Substitutions at the interface between an antibody Fv and a CDGSH iron-sulfur protein

The surface covered by this antibody Fv ran from a hydrophobic patch on the target's strands to an acidic stretch, a few loops and a short, basic helix. The target was a bacterial CDGSH iron-sulfur domain-containing protein. All structures here were predicted, and every verdict on binding was computed from them rather than measured.

Target sequence: MKVTLIENGPIILDTTESITVQVDGESEERKGPLFLCRCGQSSTKPFCDAAHRKAGFEAAGAELVCG

Starting Fv: VH: EVQLVQSGAEVKKPGESLKISCKGSGYIFKRYDVHWVRQAPGQRLEWMGSIKAANGELAYNQKFKDRFVFSLDTSVSTAYLQISSLKAEDTAVYYCARGVYIFFDYWGQGTTVTVSS VL: DIQMTQSPSSVSASVGDRVTITCSASQGNIKDLNWYQQKPGKAPKLLIYHASFLYSGVPSRFSGSGSGTDFTLTISSLQPEDFATYYCQYSYGDSYTFGGGTKLEIK

This is the structural model for those sequences.
Amino acid sequence: MKVTLIENGPIILDTTESITVQVDGESEERKGPLFLCRCGQSSTKPFCDAAHRKAGFEAAGAELVCG
Amino acid sequence: EVQLVQSGAEVKKPGESLKISCKGSGYIFKRYDVHWVRQAPGQRLEWMGSIKAANGELAYNQKFKDRFVFSLDTSVSTAYLQISSLKAEDTAVYYCARGVYIFFDYWGQGTTVTVSS
Amino acid sequence: DIQMTQSPSSVSASVGDRVTITCSASQGNIKDLNWYQQKPGKAPKLLIYHASFLYSGVPSRFSGSGSGTDFTLTISSLQPEDFATYYCQYSYGDSYTFGGGTKLEIK
């Protein structure tokens, strides 16, 4: 699975599989890709809602190949 | 399966109002944003605005902030678009779409609105 | 604010051809550009996000590139089912803007 950290943006989990997500005791199946918050300002944590753009979030991009 | 199902086609006269519904299923409604996109006959897609299902936060394209009202009923996983004082130029297909990150991954089937005298 | 210029407005091509569609933003410095396919009477479908990421289930003949203000969508070997209108969509702040569309007709 490829994991991309978007410059000044979220983490992308680039998968074609459904992933079981458990947040605050509530479970859902989310089809990939998944977009994880890095800026800490999302209204839908742990997932990105694009709040990083208003927050002026700055962080390097990166690519990780997991496997 | 993720689905967005919109209310049926509307034929209206100028000056009337309408309310389009968009019911989400197969996902946790509060975890996503709902966007509204308009397409007049033969024209481009036009983003109208959004409402965050998590907290009700609104964003409007400036063009649509006067007669177009977005709302939610999270108890039934449904978003609404209300259009008042309808004009002939409001004739279009209206889509709801689920917002994720910077894009729209699932779209409703569209609601055709015809405004004519 | 940001204007999206999409070209060509229409194109006719044969099955097997390589087709390139361009989208230019009036300003911008990030890869928050997405591509959608829309067939007549249907809602759009996402093809490419963040300029170059292929969305799940989209055929590998579709690819995207570009950054800043200039972006391209490429279909490497055109298939009959690729007849559609293609839209770019730029995301900035809490706002979204679509290009004018490119109608692809297959000879």

HC and LC mark the binder's heavy and light chains, each numbered sequentially. In the starting model, HC CDR3 and the region around LC CDR2 covered the hydrophobic patch, including target Ile12, Pro33 and Phe35. HC CDR1 met target Glu26, Glu28 and Arg30, while LC CDR3 reached target Arg53 and Lys54. In each round, a script made substitutions in the best design so far, called the baseline.

Round 1 tried HC D33R/E57Y. HC Asp33 had grazed target Asp49, and HC Glu57 had formed a salt bridge with target Lys54. The variant underperformed in silico. It gave no reliable pose, so any explanation is tentative, but a neutral tyrosine could not have kept the charge pairing with that lysine.

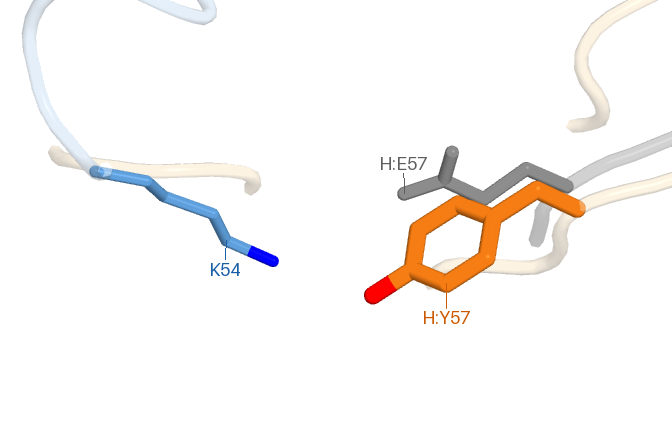
HC E57Y beside target Lys54, with the old side chain in gray, the new one in orange and the target in blue. In every panel, a dashed line is a polar contact in that particular model; the text counts only contacts that most of the models share.

In round 2, HC Y32W/I102L replaced a tyrosine that lay against and hydrogen-bonded to target Arg30, and an isoleucine that brushed target Arg53. Predicted stability was about the same, and the baseline stayed. The tryptophan kept the packing without the hydrogen bond, the leucine settled against Arg53, and HC Lys52 gained a hydrogen bond to the backbone of target Asp49. Small gains and losses may have cancelled.

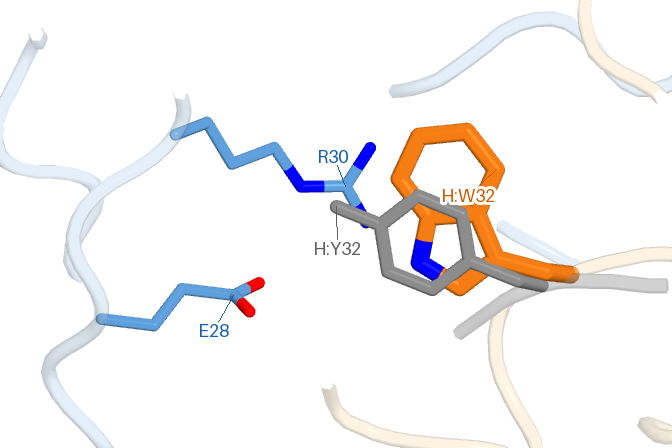
HC Y32W with target Glu28 and Arg30.

Round 3 combined HC Y101N with LC Y96F. HC Tyr101 had nestled among target Pro10, Phe35, Cys48 and His52, whereas LC Tyr96 scarcely reached target Arg53. The pair was predicted to destabilize the complex, and the new contacts could not be placed with confidence. A small, polar asparagine probably could not fill the aromatic ring's space, although the LC substitution may have contributed.

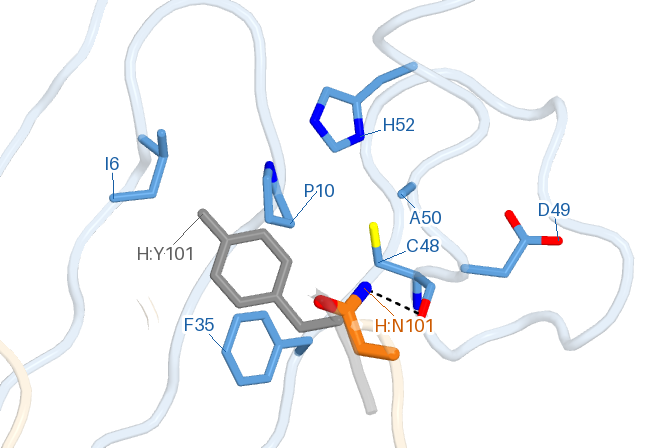
HC Y101N among target residues including Pro10, Phe35, Cys48 and His52.

Round 4 brought HC R31K and LC Y55T. HC Arg31 had made a salt bridge with target Glu28 and hydrogen bonds to the backbone of target Val23 and Glu26, while LC Tyr55 had rested on target Pro33. This design underperformed the baseline in silico, with no dependable pose. Lysine lacks arginine's spread of hydrogen-bond donors, and threonine has no ring to lay against a proline, so either loss could have mattered.

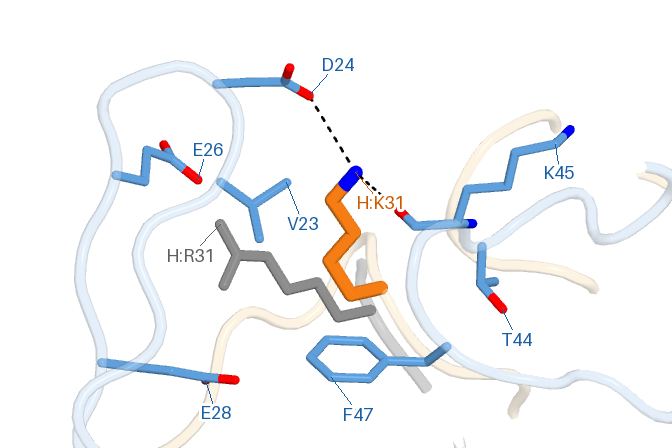
HC R31K near target Val23, Glu26 and Glu28.

Round 5 changed the same arginine through HC I28R/R31L. HC Ile28 had leaned on target Glu26 and Glu28, with a backbone hydrogen bond to the latter. The result was roughly a computed tie and was not kept. HC Arg28 now paired with Glu26 and hydrogen-bonded to the backbone of target Val23, while HC Leu31 met target Phe47. The new arginine seemed to take over much of the old one's role.

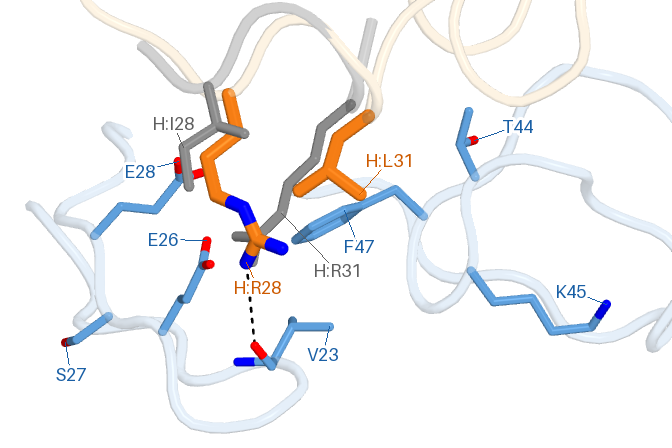
HC I28R/R31L with target Val23, Glu26, Glu28 and Phe47.

Round 6 paired HC Y32L, at the tyrosine bonded to target Arg30, with LC I30N, at a position without steady target contact. It outperformed the starting design in silico and became the baseline. The leucine still lay against Arg30, and the asparagine just reached target Arg53. Elsewhere, HC Tyr101 gained contact with target Ala50, LC His50 met target Ile12, and LC Tyr49 hydrogen-bonded to target Asp14. The Fv may have seated itself better overall, though neither substitution could be credited alone.

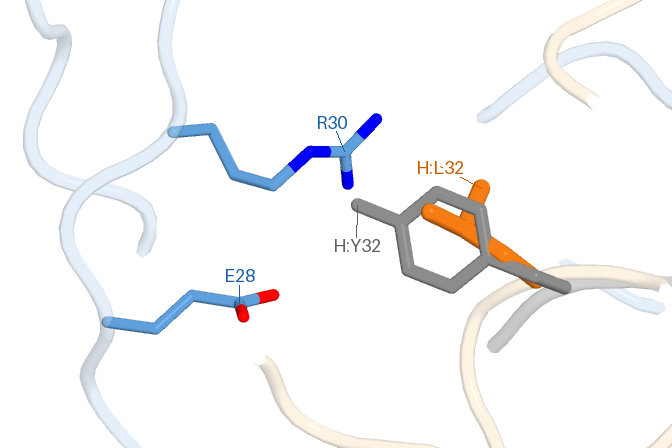
HC Y32L next to target Glu28 and Arg30.

In round 7, LC Y49R/Y55E replaced tyrosines that both touched target Pro33. LC Tyr49, a framework residue, had also contacted target Phe35 and Asp14. The substitutions were predicted to destabilize the complex severely. No trustworthy pose emerged, but charged groups are costly to strip of water and were probably poor replacements for rings over this hydrophobic patch.

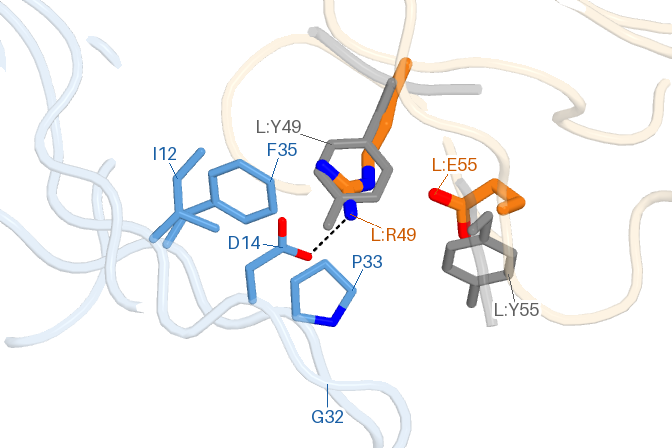
LC Y49R/Y55E with target Ile12, Asp14, Pro33 and Phe35.

Round 8 tested HC A54V with LC N30S. The alanine had skimmed target Ser43 and Thr44, and the asparagine target Arg53. The design performed about as well as the baseline in silico and was set aside. Valine fitted more closely against Ser43 and Thr44, but the serine had no steady partner and LC His50 lost target Ile12, perhaps offsetting that gain.

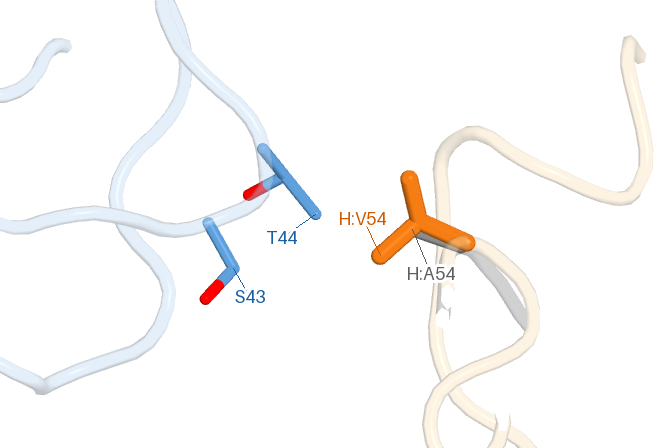
HC A54V beside target Ser43 and Thr44.

Round 9 made HC L32F/I102P, where the leucine had rested on target Arg30 and the isoleucine had lightly touched target Ala50 and Arg53. Predicted stability hardly moved, so the baseline held. Phenylalanine kept the Arg30 contact, suggesting that a ring and a branched chain could both serve there. The proline met target Phe35 as HC Val100 lost it, which looked like an exchange of similar packing.

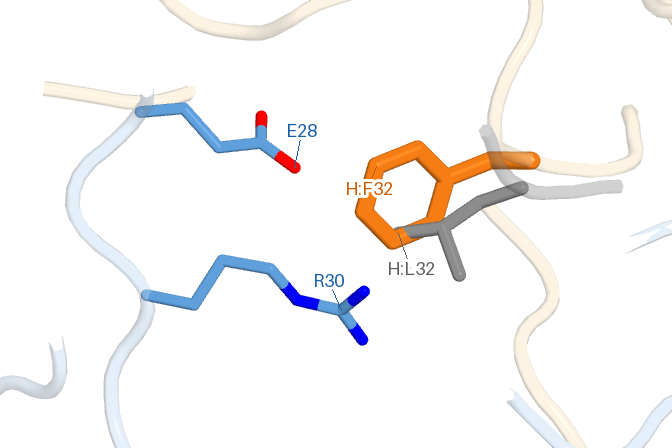
HC L32F with target Glu28 and Arg30.

Round 10 introduced HC F103I and LC Y92H. HC Phe103 had sat against target Phe35, and LC Tyr92 had grazed target Arg53. Together the substitutions were predicted to stabilize the complex, and both were carried forward. The isoleucine reached target Pro33 as well as Phe35, while the histidine remained peripheral. A branched side chain may have fitted the patch better, but its effect was not isolated.

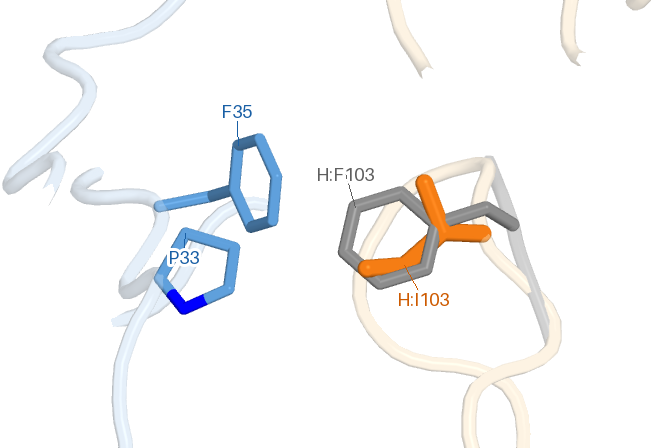
HC F103I beside target Pro33 and Phe35.

Round 11 joined HC V100D to LC S91D. The valine had contacted target Phe35, and the serine had hydrogen-bonded to target Arg53. The variant roughly matched the baseline in silico and was not adopted. HC Asp100 kept the Phe35 contact and formed a salt bridge with target Arg30, LC Asp91 paired with Arg53, and HC Glu57 regained its pairing with target Lys54. The cost of taking the new charges out of water may have absorbed the benefit.

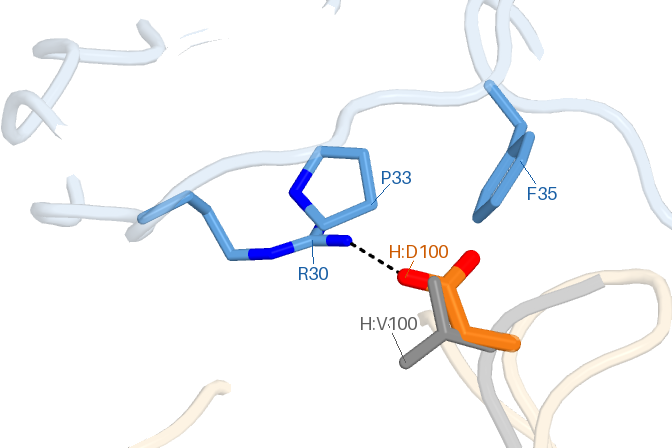
HC V100D with target Arg30, Pro33 and Phe35.

Round 12 tried HC V100D/I102T, again replacing the valine on target Phe35, along with the isoleucine at the edge of target Arg53. This combination outperformed the baseline in silico and replaced it. The aspartate again bridged to target Arg30 while touching Phe35, and the threonine made only glancing contact with Arg53. The salt bridge plausibly helped, but the contacts did not explain the difference from round 11. The threonine may have been useful, or LC Asp91 may have masked a gain.

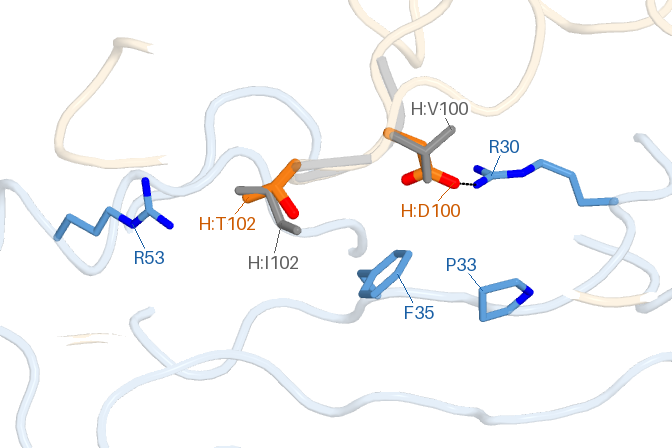
HC V100D/I102T with target Arg30, Pro33, Phe35 and Arg53.

In round 13, HC A54Q accompanied LC F53M. The alanine had been just within reach of target Ser43 and Thr44, and the phenylalanine had covered target Thr4, Ile12 and Asp14. There was little predicted change, and neither was retained. Glutamine leaned on Thr44, and methionine still covered Thr4 and Ile12, apparently supplying enough nonpolar bulk to stand in for the ring.

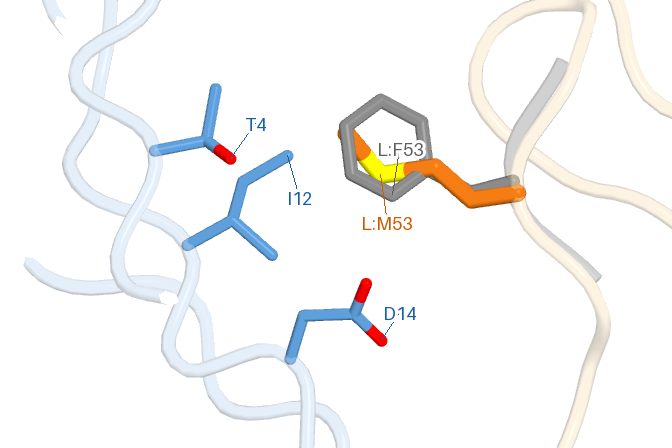
LC F53M over target Thr4, Ile12 and Asp14.

Round 14 used LC N30Q/F53S, altering the same phenylalanine and the asparagine that brushed target Arg53. The design underperformed in silico. Serine hydrogen-bonded to target Asp14 but gave up the packing on target Thr4 and Ile12, and LC Tyr49 also lost Ile12. The glutamine found no steady contact. Set beside the methionine result, this suggested that a polar bond was a poor trade for hydrophobic coverage.

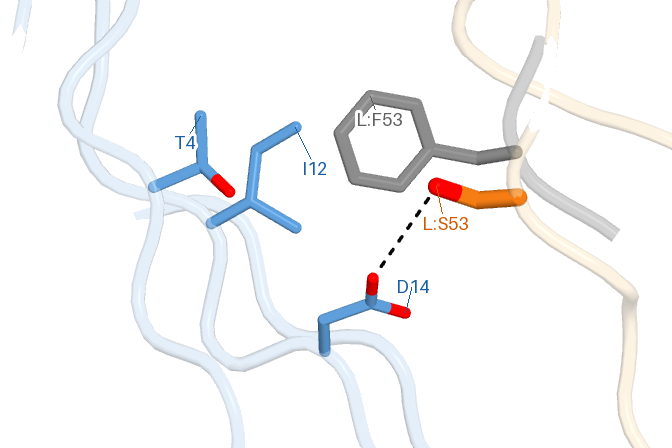
LC F53S with target Thr4, Ile12 and Asp14.

Round 15 combined HC Y27K and LC N30D, at residues that had only skimmed target Glu28 and Arg53, respectively. The pair was predicted to destabilize the complex. Despite their complementary charges, both new residues stayed marginal, and HC Arg31 lost its hydrogen bonds to the backbone of target Val23 and Glu26 and its packing on Glu28. HC Tyr27 may have helped hold its loop in shape.

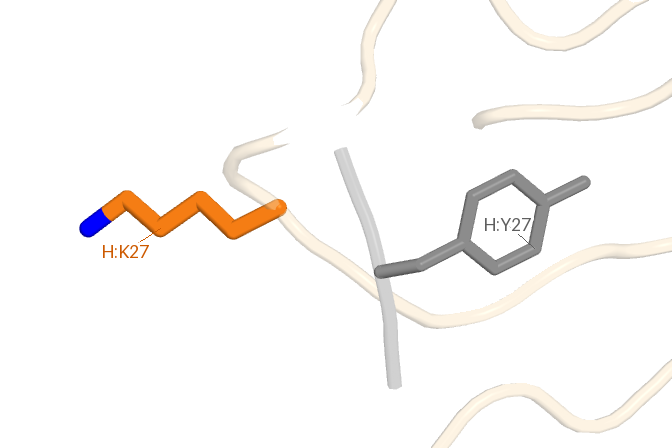
HC Y27K, with the old binder laid onto the new pose and no target residue close enough to draw.

Round 16 made HC K52R and LC N30S. The lysine had formed a salt bridge with target Asp49, and the asparagine had lightly touched target Arg53. In silico the outcome was about even, leaving the baseline in place. Arginine kept the bridge, hydrogen-bonded to target Ser43 and lay against target Thr44, while serine stayed at the fringe of Arg53. Either positive side chain seemed adequate opposite Asp49.

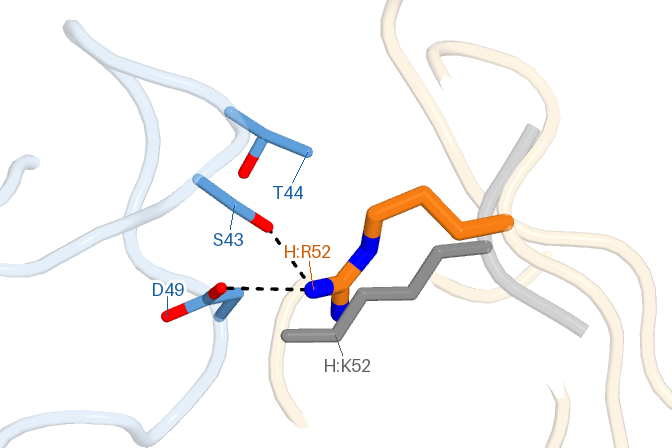
HC K52R beside target Ser43, Thr44 and Asp49.

Round 17 tested LC S91T/G93D. Both original residues had hydrogen-bonded to target Arg53, the glycine through its backbone. The variant underperformed the baseline in silico. The aspartate preserved the backbone bond and LC Asp94 gained a salt bridge with target Lys54, but the threonine lost serine's hydrogen bond. Its extra methyl group may have disturbed the geometry, or the loop may have needed glycine's flexibility.

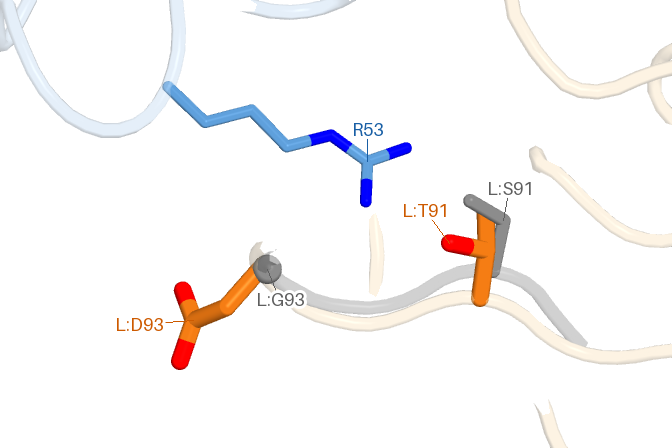
LC S91T/G93D next to target Arg53.

The best design overall came from round 12 and carried HC Y32L/V100D/I102T/F103I and LC I30N/Y92H. It outperformed the starting Fv in silico by a wide margin, although its modelled interface was only moderately confident.

Final Fv: VH: EVQLVQSGAEVKKPGESLKISCKGSGYIFKRLDVHWVRQAPGQRLEWMGSIKAANGELAYNQKFKDRFVFSLDTSVSTAYLQISSLKAEDTAVYYCARGDYTIFDYWGQGTTVTVSS VL: DIQMTQSPSSVSASVGDRVTITCSASQGNNKDLNWYQQKPGKAPKLLIYHASFLYSGVPSRFSGSGSGTDFTLTISSLQPEDFATYYCQYSHGDSYTFGGGTKLEIK

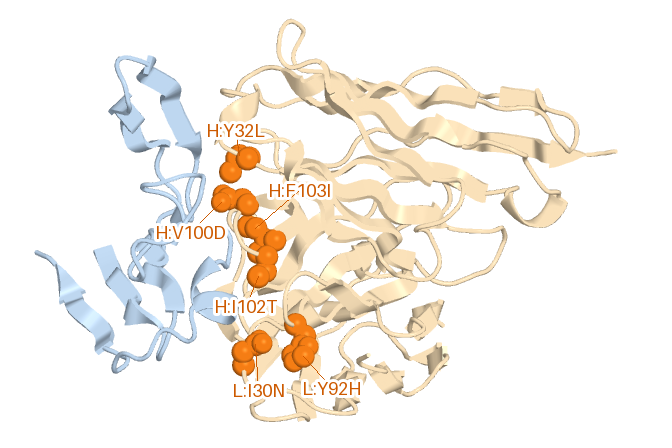
The final complex, with the target in pale blue, the binder in pale orange and the side chains that differ from the start as orange spheres.

Against this target, the predictions favored a hydrophobic center. That meant tyrosine at HC 101 among target Pro10, Phe35, Cys48 and His52, tyrosines at LC 49 and 55 over target Pro33, and a nonpolar side chain such as isoleucine at HC 103. At LC 53, phenylalanine or methionine served to cover target Thr4 and Ile12.

Around that center, they favored well-placed polar partners: an HC CDR1 arginine facing target Glu26 or Glu28, lysine or arginine at HC 52 opposite target Asp49, and LC Ser91 and Gly93 at target Arg53. The best model flanked target Arg30 with HC Leu32 and Asp100.

Because substitutions came in pairs, these preferences remain inferences. The predictions argued against small polar or charged replacements for the central aromatic residues, against bulkier residues at LC 91 and 93 together, and against assuming that a residue with little target contact, such as HC Tyr27, was free to change. Extra salt bridges and hydrogen bonds did not reliably improve predicted binding.